Engineer: The surface this antibody Fv covers on NrdH-redoxin from Verrucomicrobiota runs from a helix rich in charged residues, across a loop and a strand, to a partly hydrophobic patch on another helix.

The target is: MYQPEKVKLYVKPVCGWCRQAEHWLKSQGIEFETVDVMENPEAFEEMERISGQTLAPVIEVDGQVLADFGARELVVFWEGLGRGK

The starting design is: VH: EVQLVQSGAEVKKPGASVKVSCKASGYNFTTYWIHWVRQAPGQGLEWIGGIYPIAGKTKYRQKFQGRVTMTADTSTSTVYMELSSLRSEDTAVYYCARRQVKRKSGGGYDIKEVWGQGTLVTVSS VL: DVQVTQSPSSLSASVGDRVTITCRSSQSLSGFYTSYRLSWYLHKPGKAPQLLIYEASTRASGVPDRFSGSGSGTDFTLTISSLQPEDFATYYCMQEYNHTLTFGQGTKVEIK

Backbone model:
């Protein structure tokens, strides 16, 4: 299991996929920062810039970005990070 | 280093299909949008569509909707663009391209783009 | 669909000239300025397009400072302050919104 140094999760209120991502990260013992982009305009701009989209969730793990995801894509993404090490 | 390497030139007859490949190396290709852009002789650049391989999500320019299909093969790090019902005006050089936003140390952002070398598709009777 | 129109279609210039190319979007992008995905490209026959400017005004890495971009809303400008021999090419603006790309028609900069 890839163990990251920095994990940032961009979320919106009332977001089912955001909660699934949080649940999975917690279940794996991964420390992460959560940012609500609806209450932080600078974070919304950051999410749009790194992902190219206005939709949450977006996750950045040690500089690698995943957008348009649910739990399945998140697992595949994490497995890909481990192969690069 | 990041590279996109495309398949070779194709000659096709009107009504046929062509499938152009774009092989990624030097990065995890599944989490970046790969876009396809073409230029016909004497014409400007034209966006065809794009694909986000990890999610299997595609977007196509309306003009190409119904004639274009983009797919990805994660095991070979390759995306494909297939254009059907070819016409003479589809003669063009076809490019794949990828954009990445990178954080700079000390703050700020940089954008990096990688383009494939181009694939000439000629449609002639 | 958003449409992007460049002006002029072509121009003739000499080395050392100041060149200005404009780009107009059919719709104002509704978003904050820093996420505004308006880019400028240089394109020469037989080569892939080269990114010059992104986010309307930010120069890409390795691009000479004679290239500058400006504008917001629907109107954008690329300026080359002193044209060099290698700058004779076709220039494109491109607007990106939620992974949909729209290129302008292009502006050919020719030797006078």
């Amino acid at each position: 299991m890839y163990q990251p140094e920095k994990v940032k999760l961009y979320v919106k209120p009332v977001c089912g996929w955001c909660r699934q991502a949080e649940h999975w990260l917690k279940s794996q013992g991964i420390e992460f920062e959560t940012v609500d982009v609806m209450e932080n305009p600078e974070a919304f701009e950051e999410m749009e810039r790194i992902s190219g989209q206005t939709l949450a969730p977006v996750i950045e793990v040690d500089g690698q970005v995943l957008a348009d995801f649910g739990a399945r894509e998140l697992v595949v993404f994490w497995e890909g990070l481990g192969r690069g090490k | 280093e990041v590279q996109l390497v495309q398949s070779g030139a194709e000659v096709k007859k009107p009504g046929a299909s062509v499938k152009v490949s774009c092989k990624a190396s030097g990065y995890n290709f599944t989490t970046y949008w790969i876009h396809w852009v073409r230029q016909a002789p004497g014409q400007g650049l034209e966006w065809i569509g794009g694909i986000y391989p990890i999610a299997g999500k595609t977007k196509y320019r309306q003009k190409f909707q119904g004639r274009v299909t983009m797919t990805a093969d994660t095991s070979t790090s390759t995306v494909y663009m297939e254009l059907s019902s070819l016409r003479s005006e589809d003669t063009a050089v076809y490019y794949c391209a990828r954009r990445q936003v990178k954080r700079k140390s000390g703050g700020g952002y940089d954008i990096k783009e990688v383009w494939g070398q181009g694939t000439l598709v000629t449609v002639s009777s | 669909d958003v449409q992007v129109t460049q002006s002029p279609s072509s121009l003739s210039a000499s080395v050392g000239d100041r060149v200005t190319i404009t780009c107009r979007s059919s719709q104002s992008l509704s978003g904050f300025y820093t996420s505004y995905r308006l880019s400028w490209y240089l394109h020469k026959p037989g080569k892939a397009p080269q990114l010059l400017i992104y986010e309307a005004s930010t120069r890409a890495s390795g691009v000479p400072d004679r290239f500058s971009g400006s504008g917001s809303g629907t109107d954008f400008t690329l300026t080359i302050s002193s044209l060099q021999p290698e700058d004779f090419a076709t220039y494109y603006c491109m607007q990106e919104y939620n992974h949909t790309l729209t290129f302008g028609q292009g502006t050919k900069v020719e030797i006078k």

Analyst: Every structure and outcome here is a computational prediction, and none has been measured. Numbering is sequential along each chain. Binder residues are marked heavy-chain or light-chain, and the rest are the target's.

Engineer: Light-chain Glu55 forms a salt bridge with Arg49. Does E55I compromise recognition of the target?

Analyst: Yes, predicted recognition is severely compromised. No reliable pose emerges, probably because isoleucine cannot pair with the arginine's charge. The starting design remains the incumbent, the best so far, on which each trial builds.

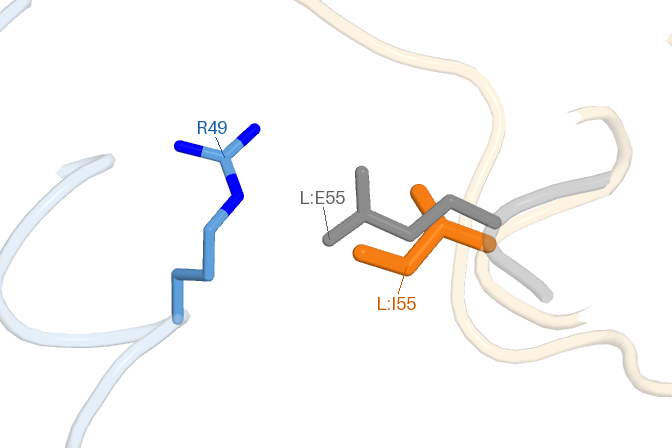
Light-chain E55I is overlaid on the earlier pose near Arg49, with the old side chain gray, the new one orange and target residues blue. In every panel, a dashed line is a polar contact in that particular model; the text counts only contacts that most of the models share.

Engineer: Light-chain Asn98 hydrogen-bonds to the Thr54 backbone. Does N98D make the binder stick better?

Analyst: No, it makes predicted binding worse. Aspartate only grazes Gly52 and Gln53, so losing the Thr54 bond may be the cost.

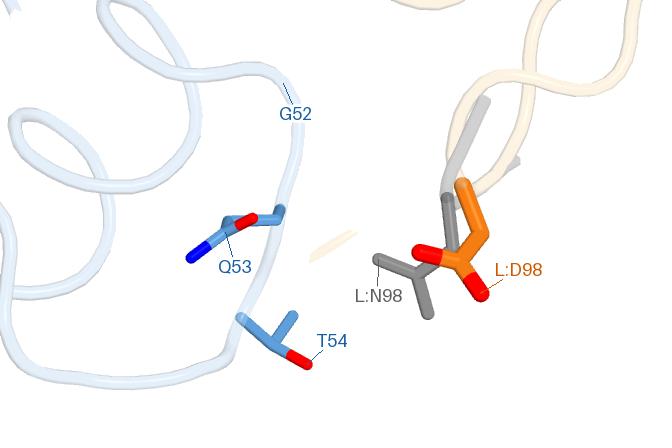
Light-chain N98D is shown with Gly52, Gln53 and Thr54.

Engineer: Heavy-chain Trp33 brushes Asp68. Heavy-chain Tyr52 bonds to the Ala67 backbone and rests against Ala67 and Asp68, while heavy-chain Ile54 meets Leu66, Val76 and Phe77. Is binding better after W33P, Y52N and I54L, or not?

Analyst: It's predicted to be far worse. With no dependable pose, the blame cannot be divided among the edits.

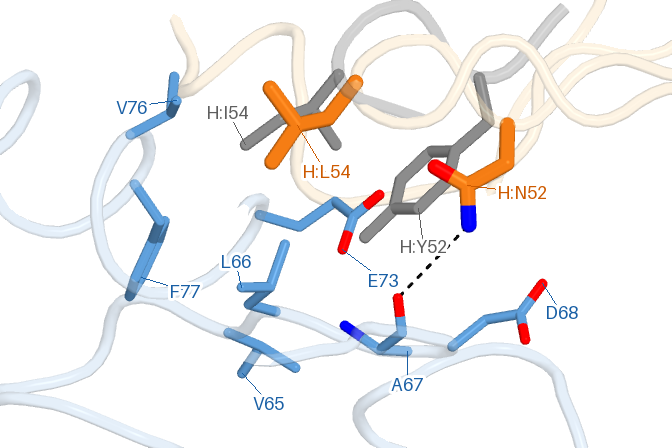
Heavy-chain I54L and Y52N appear near Leu66, Ala67, Asp68, Val76 and Phe77.

Engineer: Light-chain Phe32 lies against Phe44 and Glu45, while light-chain Ser35 and Glu96 lack lasting contacts. How's binding affected by F32Y, S35I and E96R?

Analyst: Very positively, by prediction, and this becomes the incumbent. None of the new residues holds a steady contact, but light-chain Tyr33 gains a hydrogen bond to the Pro41 backbone, and light-chain Tyr36 one to Glu45. The benefit may be indirect, through a resettled loop.

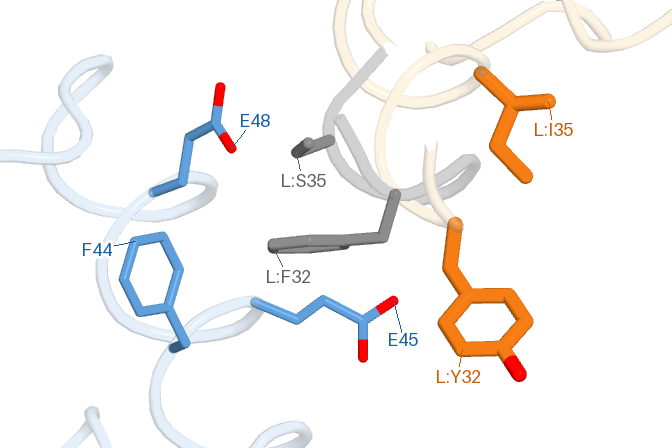
Light-chain F32Y and S35I are shown with Phe44, Glu45 and Glu48.

Engineer: Light-chain Asn98 now bonds to Gly52 and Thr54 and touches Gln53. If the N98D variant were made here, would it lose grip?

Analyst: No, its modelled grip stays about the same, and the incumbent stands. This time aspartate keeps the Thr54 bonds, which may explain why it is tolerated.

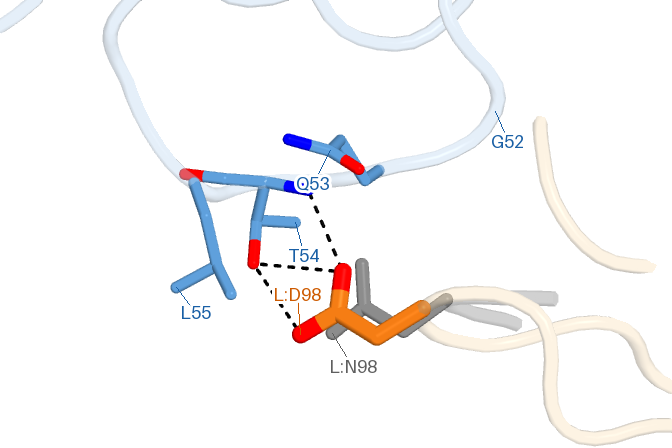
Light-chain N98D appears beside Gly52, Gln53, Thr54 and Leu55.

Engineer: Heavy-chain Tyr52 still lies against Ala67 and Asp68, bonding to the Ala67 backbone. Predict the consequence of Y52M for target engagement.

Analyst: Much weaker engagement is expected. Methionine touches both residues but loses the hydrogen bond, suggesting that flexible bulk is not enough.

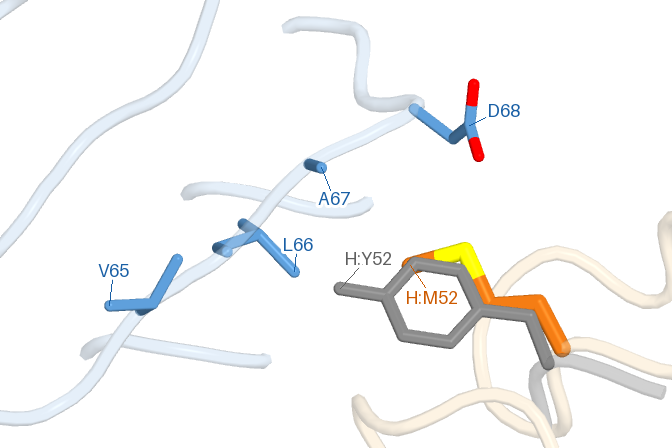
Heavy-chain Y52M is shown with Leu66, Ala67 and Asp68.

Engineer: Light-chain His99 bonds to Ser51 and Gln53 and leans on Gly52. Heavy-chain Gly106 and light-chain Arg96 have no stable contacts. Do heavy-chain G106S and light-chain R96N and H99N compromise recognition?

Analyst: Yes, computed recognition is compromised. Light-chain Asn99 bonds to the Ser51 and Gly52 backbones, but both it and light-chain Asn98 lose Gln53. That might contribute, though no edit is isolated.

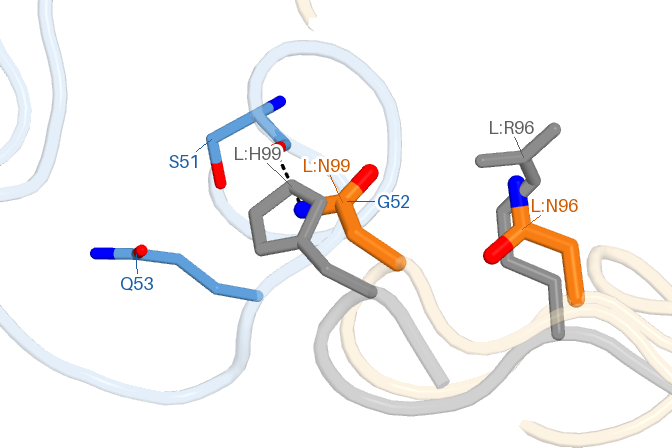
Light-chain H99N and R96N appear with Ser51, Gly52 and Gln53.

Engineer: Heavy-chain Tyr109 sits against Arg49 and Ile50. In your view, does Y109I make the binder stick better?

Analyst: No, predicted binding stays roughly where it was, so tyrosine remains. Isoleucine still covers Arg49, and nonpolar contact with that long side chain may suffice.

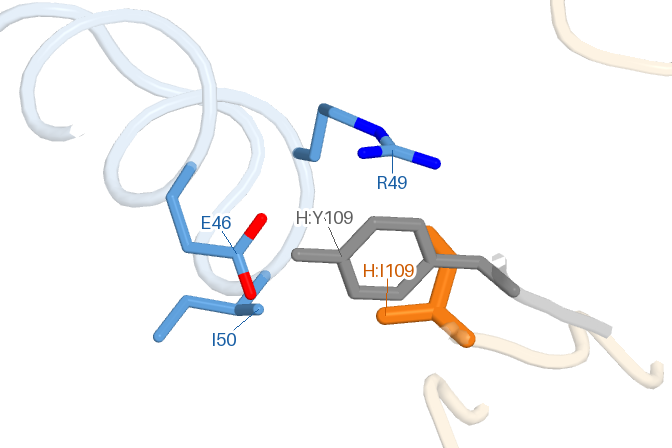
Heavy-chain Y109I is shown with Glu46, Arg49 and Ile50.

Engineer: Take that same tyrosine, plus light-chain Asn98 and His99, which hold the stretch from Ser51 to Thr54. Is binding better after heavy-chain Y109F with light-chain N98D and H99L?

Analyst: No, it's computed to be far worse. Phenylalanine contacts Glu46, Arg49 and Ile50, but aspartate keeps only its bond to the Thr54 side chain, and leucine merely skims Gln53. Releasing the target's backbone here is a plausible cause.

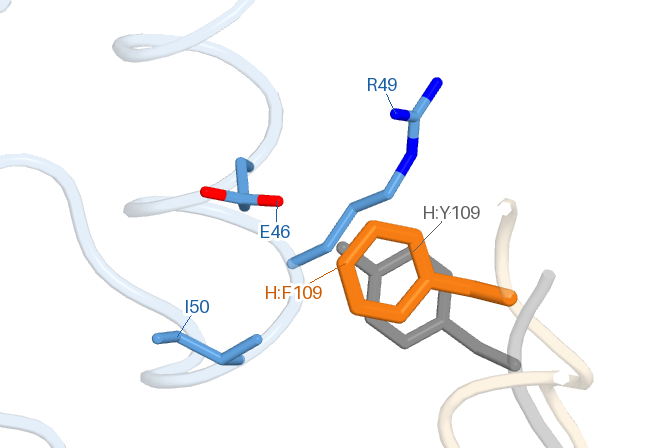
Heavy-chain Y109F appears beside Glu46, Arg49 and Ile50.

Engineer: Back to heavy-chain Tyr52, on Ala67 and Asp68. How's binding affected by Y52H?

Analyst: Very negatively, in the prediction. Histidine keeps the backbone bond and the Asp68 contact but no longer packs against Ala67. Taken with methionine, this suggests the site needs the bond and the packing together.

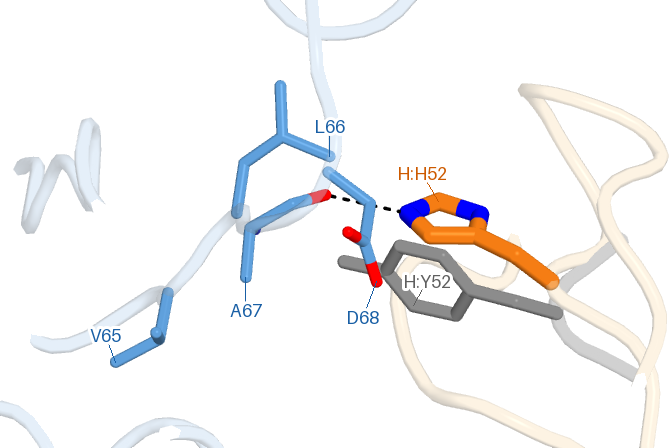
Heavy-chain Y52H is shown with Leu66, Ala67 and Asp68.

Engineer: Heavy-chain Thr30 makes no persistent contact. Would a T30L variant lose grip?

Analyst: No, its predicted grip would tighten, and it becomes the incumbent. Leucine just reaches Val76, perhaps extending hydrophobic coverage, though so light a touch is a thin explanation.

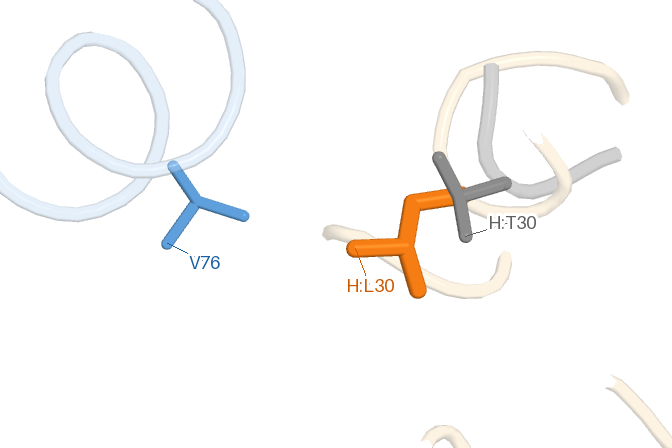
Heavy-chain T30L appears near Val76.

Engineer: Heavy-chain Tyr109 still covers Arg49 and Ile50. Predict the consequence of Y109E for engagement.

Analyst: The prediction is much weaker engagement, with no trustworthy pose. Although Arg49 is positive, a carboxylate probably suits neither hydrophobic Ile50 nor nearby Glu46.

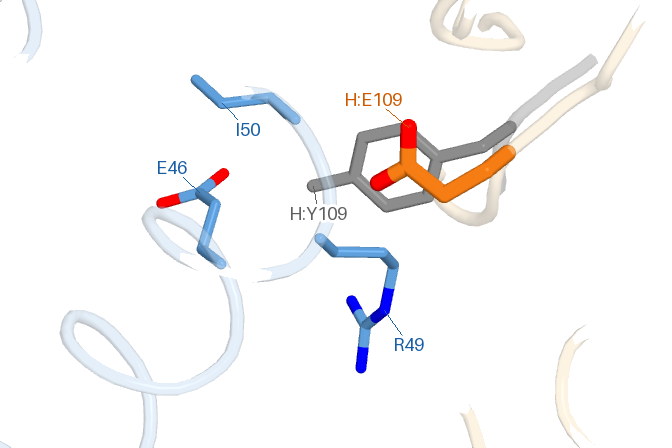
Heavy-chain Y109E is shown with Glu46, Arg49 and Ile50.

Engineer: Heavy-chain Tyr32 bonds to Gln64, and heavy-chain Ile54 contacts Leu66, Glu73, Val76 and Phe77. Light-chain Tyr32 grazes Glu45, while light-chain Tyr36 bonds to it and touches Arg49. Do heavy-chain Y32F and I54L with light-chain Y32S and Y36R compromise recognition?

Analyst: No, modelled recognition is essentially unaffected, and the incumbent stays. Heavy-chain Phe32 and light-chain Arg36 disengage, and heavy-chain Leu54 keeps only Leu66 and Val76. Light-chain Ser32 may compensate by bonding to Glu48 and nestling against Phe44 and Glu45.

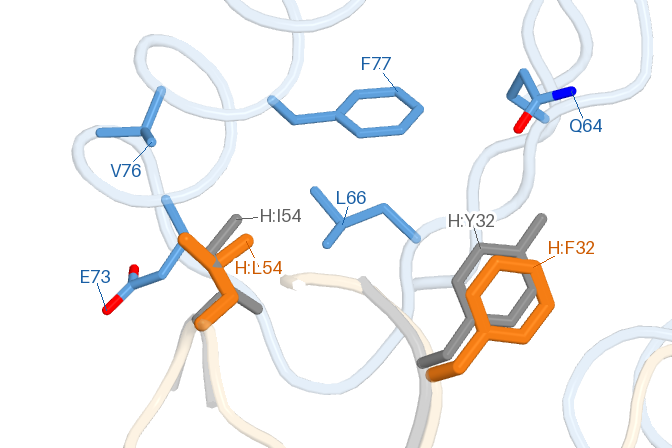
Heavy-chain I54L and Y32F appear with Gln64, Leu66, Glu73, Val76 and Phe77.

Engineer: Heavy-chain Ala55 lightly touches Asp68 and Glu73. Does A55Y make the binder stick better?

Analyst: No, it makes computed binding worse. Tyrosine presses against both and bonds to the Asp68 backbone, so the contacts don't explain the decline.

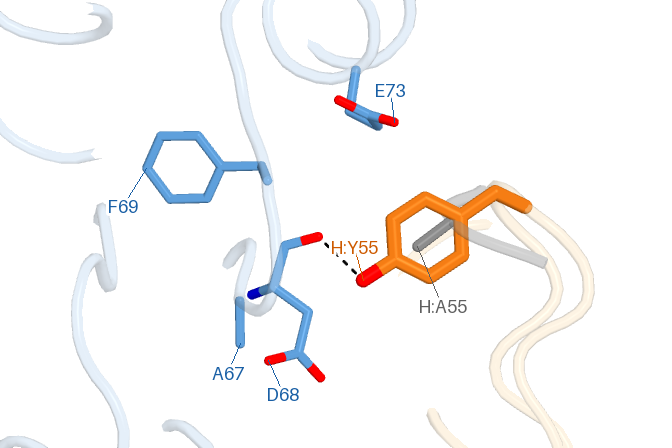
Heavy-chain A55Y is shown with Ala67, Asp68, Phe69 and Glu73.

Engineer: Take that alanine again, with heavy-chain Tyr109 on Arg49 and Ile50, light-chain Tyr36 on Glu45 and Arg49, and light-chain His99 on Ser51 through Gln53. Is binding better after heavy-chain A55S and Y109F with light-chain Y36I and H99L, or not?

Analyst: Better, yes, as predicted, making this the incumbent. Heavy-chain Ser55 meets Glu73, and heavy-chain Phe109 adds Glu46. Light-chain Ile36 loses contact, but the light-chain Thr34 backbone bonds to Glu45, and light-chain Leu99 pairs backbone to backbone with Gly52. The same phenylalanine and leucine fare badly alongside light-chain N98D, so keeping asparagine may matter, though other positions differ too.

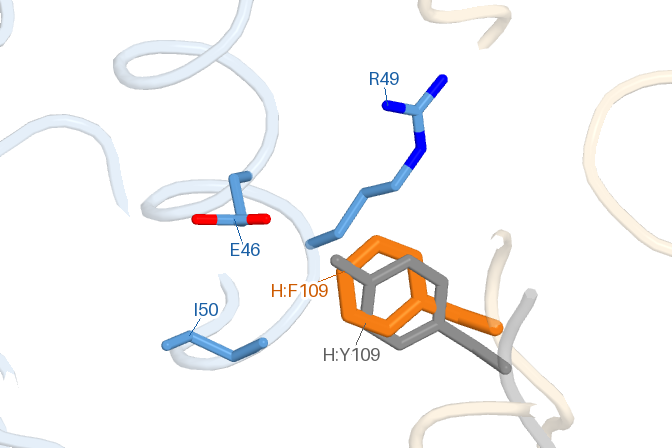
Heavy-chain Y109F is drawn with Glu46, Arg49 and Ile50.

Engineer: Heavy-chain Lys102 and light-chain Ile36 lack steady contacts, and light-chain Tyr97 brushes Glu48 and Thr54. Would a variant with heavy-chain K102R and light-chain I36V and Y97S lose grip?

Analyst: Yes, its grip is expected to loosen. None of the replacements holds the target, and light-chain Asn98 loses its Gly52 backbone bond. Perhaps the neighbouring tyrosine supports that binder loop.

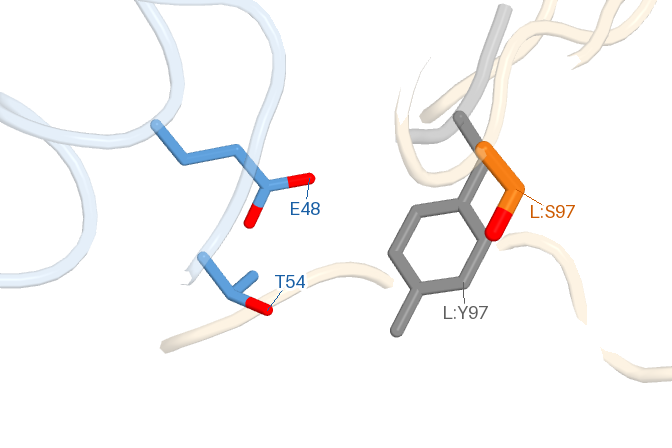
Light-chain Y97S appears with Glu48 and Thr54.

Engineer: Light-chain Tyr33 lies across Pro41, Glu42 and Glu45. Light-chain Asn98 bonds to Gly52 and Thr54, and light-chain Leu99 to Gly52. Predict the consequence of Y33D, N98V and L99D.

Analyst: Far weaker engagement is predicted. Light-chain Asp33 sits close to the like charges of Glu45 and Glu48, and light-chain Val98 lets go, although light-chain Asp99 takes over bonding to Thr54. Repulsion and the lost Gly52 bonds could both contribute.

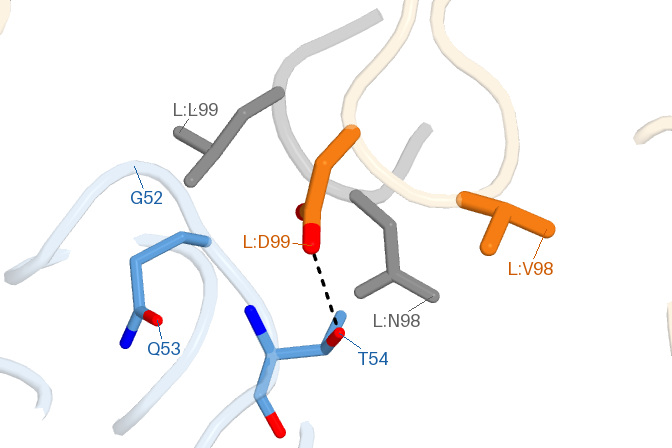
Light-chain L99D and N98V are shown near Gly52, Gln53 and Thr54, with the old binder overlaid on the new pose.

Engineer: Heavy-chain Asn28 skims Gln64 and Gly80, and heavy-chain Tyr32 grazes Gln64. Heavy-chain Arg103, though near positive Lys8, forms salt bridges with Glu46 and Glu60 and bonds to Tyr10. Do N28S, Y32H and R103H compromise recognition?

Analyst: Yes, predicted recognition suffers greatly. Heavy-chain Ser28 and His32 make no lasting contact. Heavy-chain His103 touches Glu46 and hydrogen-bonds to Glu60, but it is shorter and mostly neutral, so the missing salt bridges are the likeliest cause.

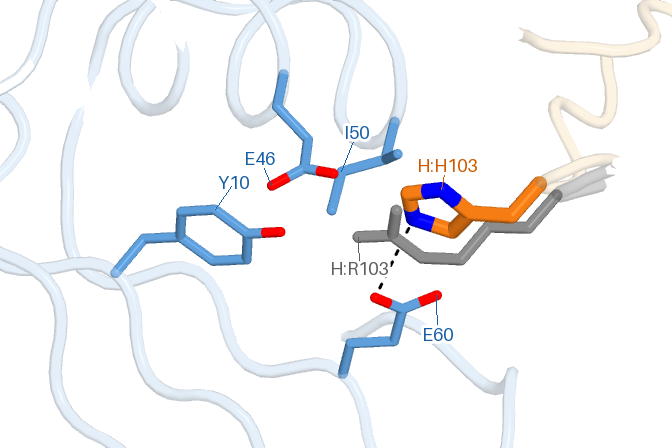
Heavy-chain R103H appears with Tyr10, Glu46, Ile50 and Glu60.

Engineer: Which design is best overall?

Analyst: The incumbent, carrying heavy-chain T30L, A55S and Y109F with light-chain F32Y, S35I, Y36I, E96R and H99L. It is predicted to bind far better than the start, with a confidently modelled interface.

Its sequence is: VH: EVQLVQSGAEVKKPGASVKVSCKASGYNFLTYWIHWVRQAPGQGLEWIGGIYPISGKTKYRQKFQGRVTMTADTSTSTVYMELSSLRSEDTAVYYCARRQVKRKSGGGFDIKEVWGQGTLVTVSS VL: DVQVTQSPSSLSASVGDRVTITCRSSQSLSGYYTIIRLSWYLHKPGKAPQLLIYEASTRASGVPDRFSGSGSGTDFTLTISSLQPEDFATYYCMQRYNLTLTFGQGTKVEIK

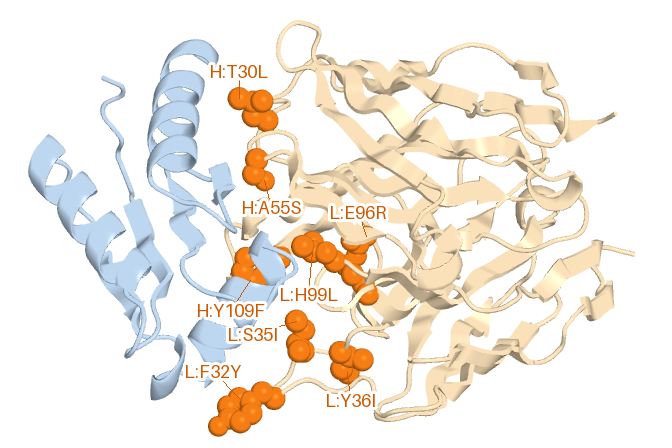
The whole final complex shows the target in pale blue, the binder in pale orange and side chains that differ from the start as orange spheres.

Engineer: What does this target want from a binder?

Analyst: The predictions favor matched charges: light-chain Glu55 against Arg49 and, less directly shown, heavy-chain Arg103 against Glu46 and Glu60. Heavy-chain Lys57 also pairs with Asp68, though no trial tests it. They favor tyrosine at heavy-chain 52 for the Ala67 backbone, and an aromatic or aliphatic side chain at heavy-chain 109 over Arg49. Heavy-chain Ile54 covers the hydrophobic patch of Leu66, Val76 and Phe77, with heavy-chain Leu30 at its edge.

Light-chain residues 33 to 35 hold Glu45 through their backbones, and light-chain Asn98 is the safest partner for Gly52 and Thr54. The predictions argue against acids at heavy-chain 109 and probably light-chain 33, a bulky ring at heavy-chain 55, replacing heavy-chain Tyr52, and giving up the salt bridge to Arg49.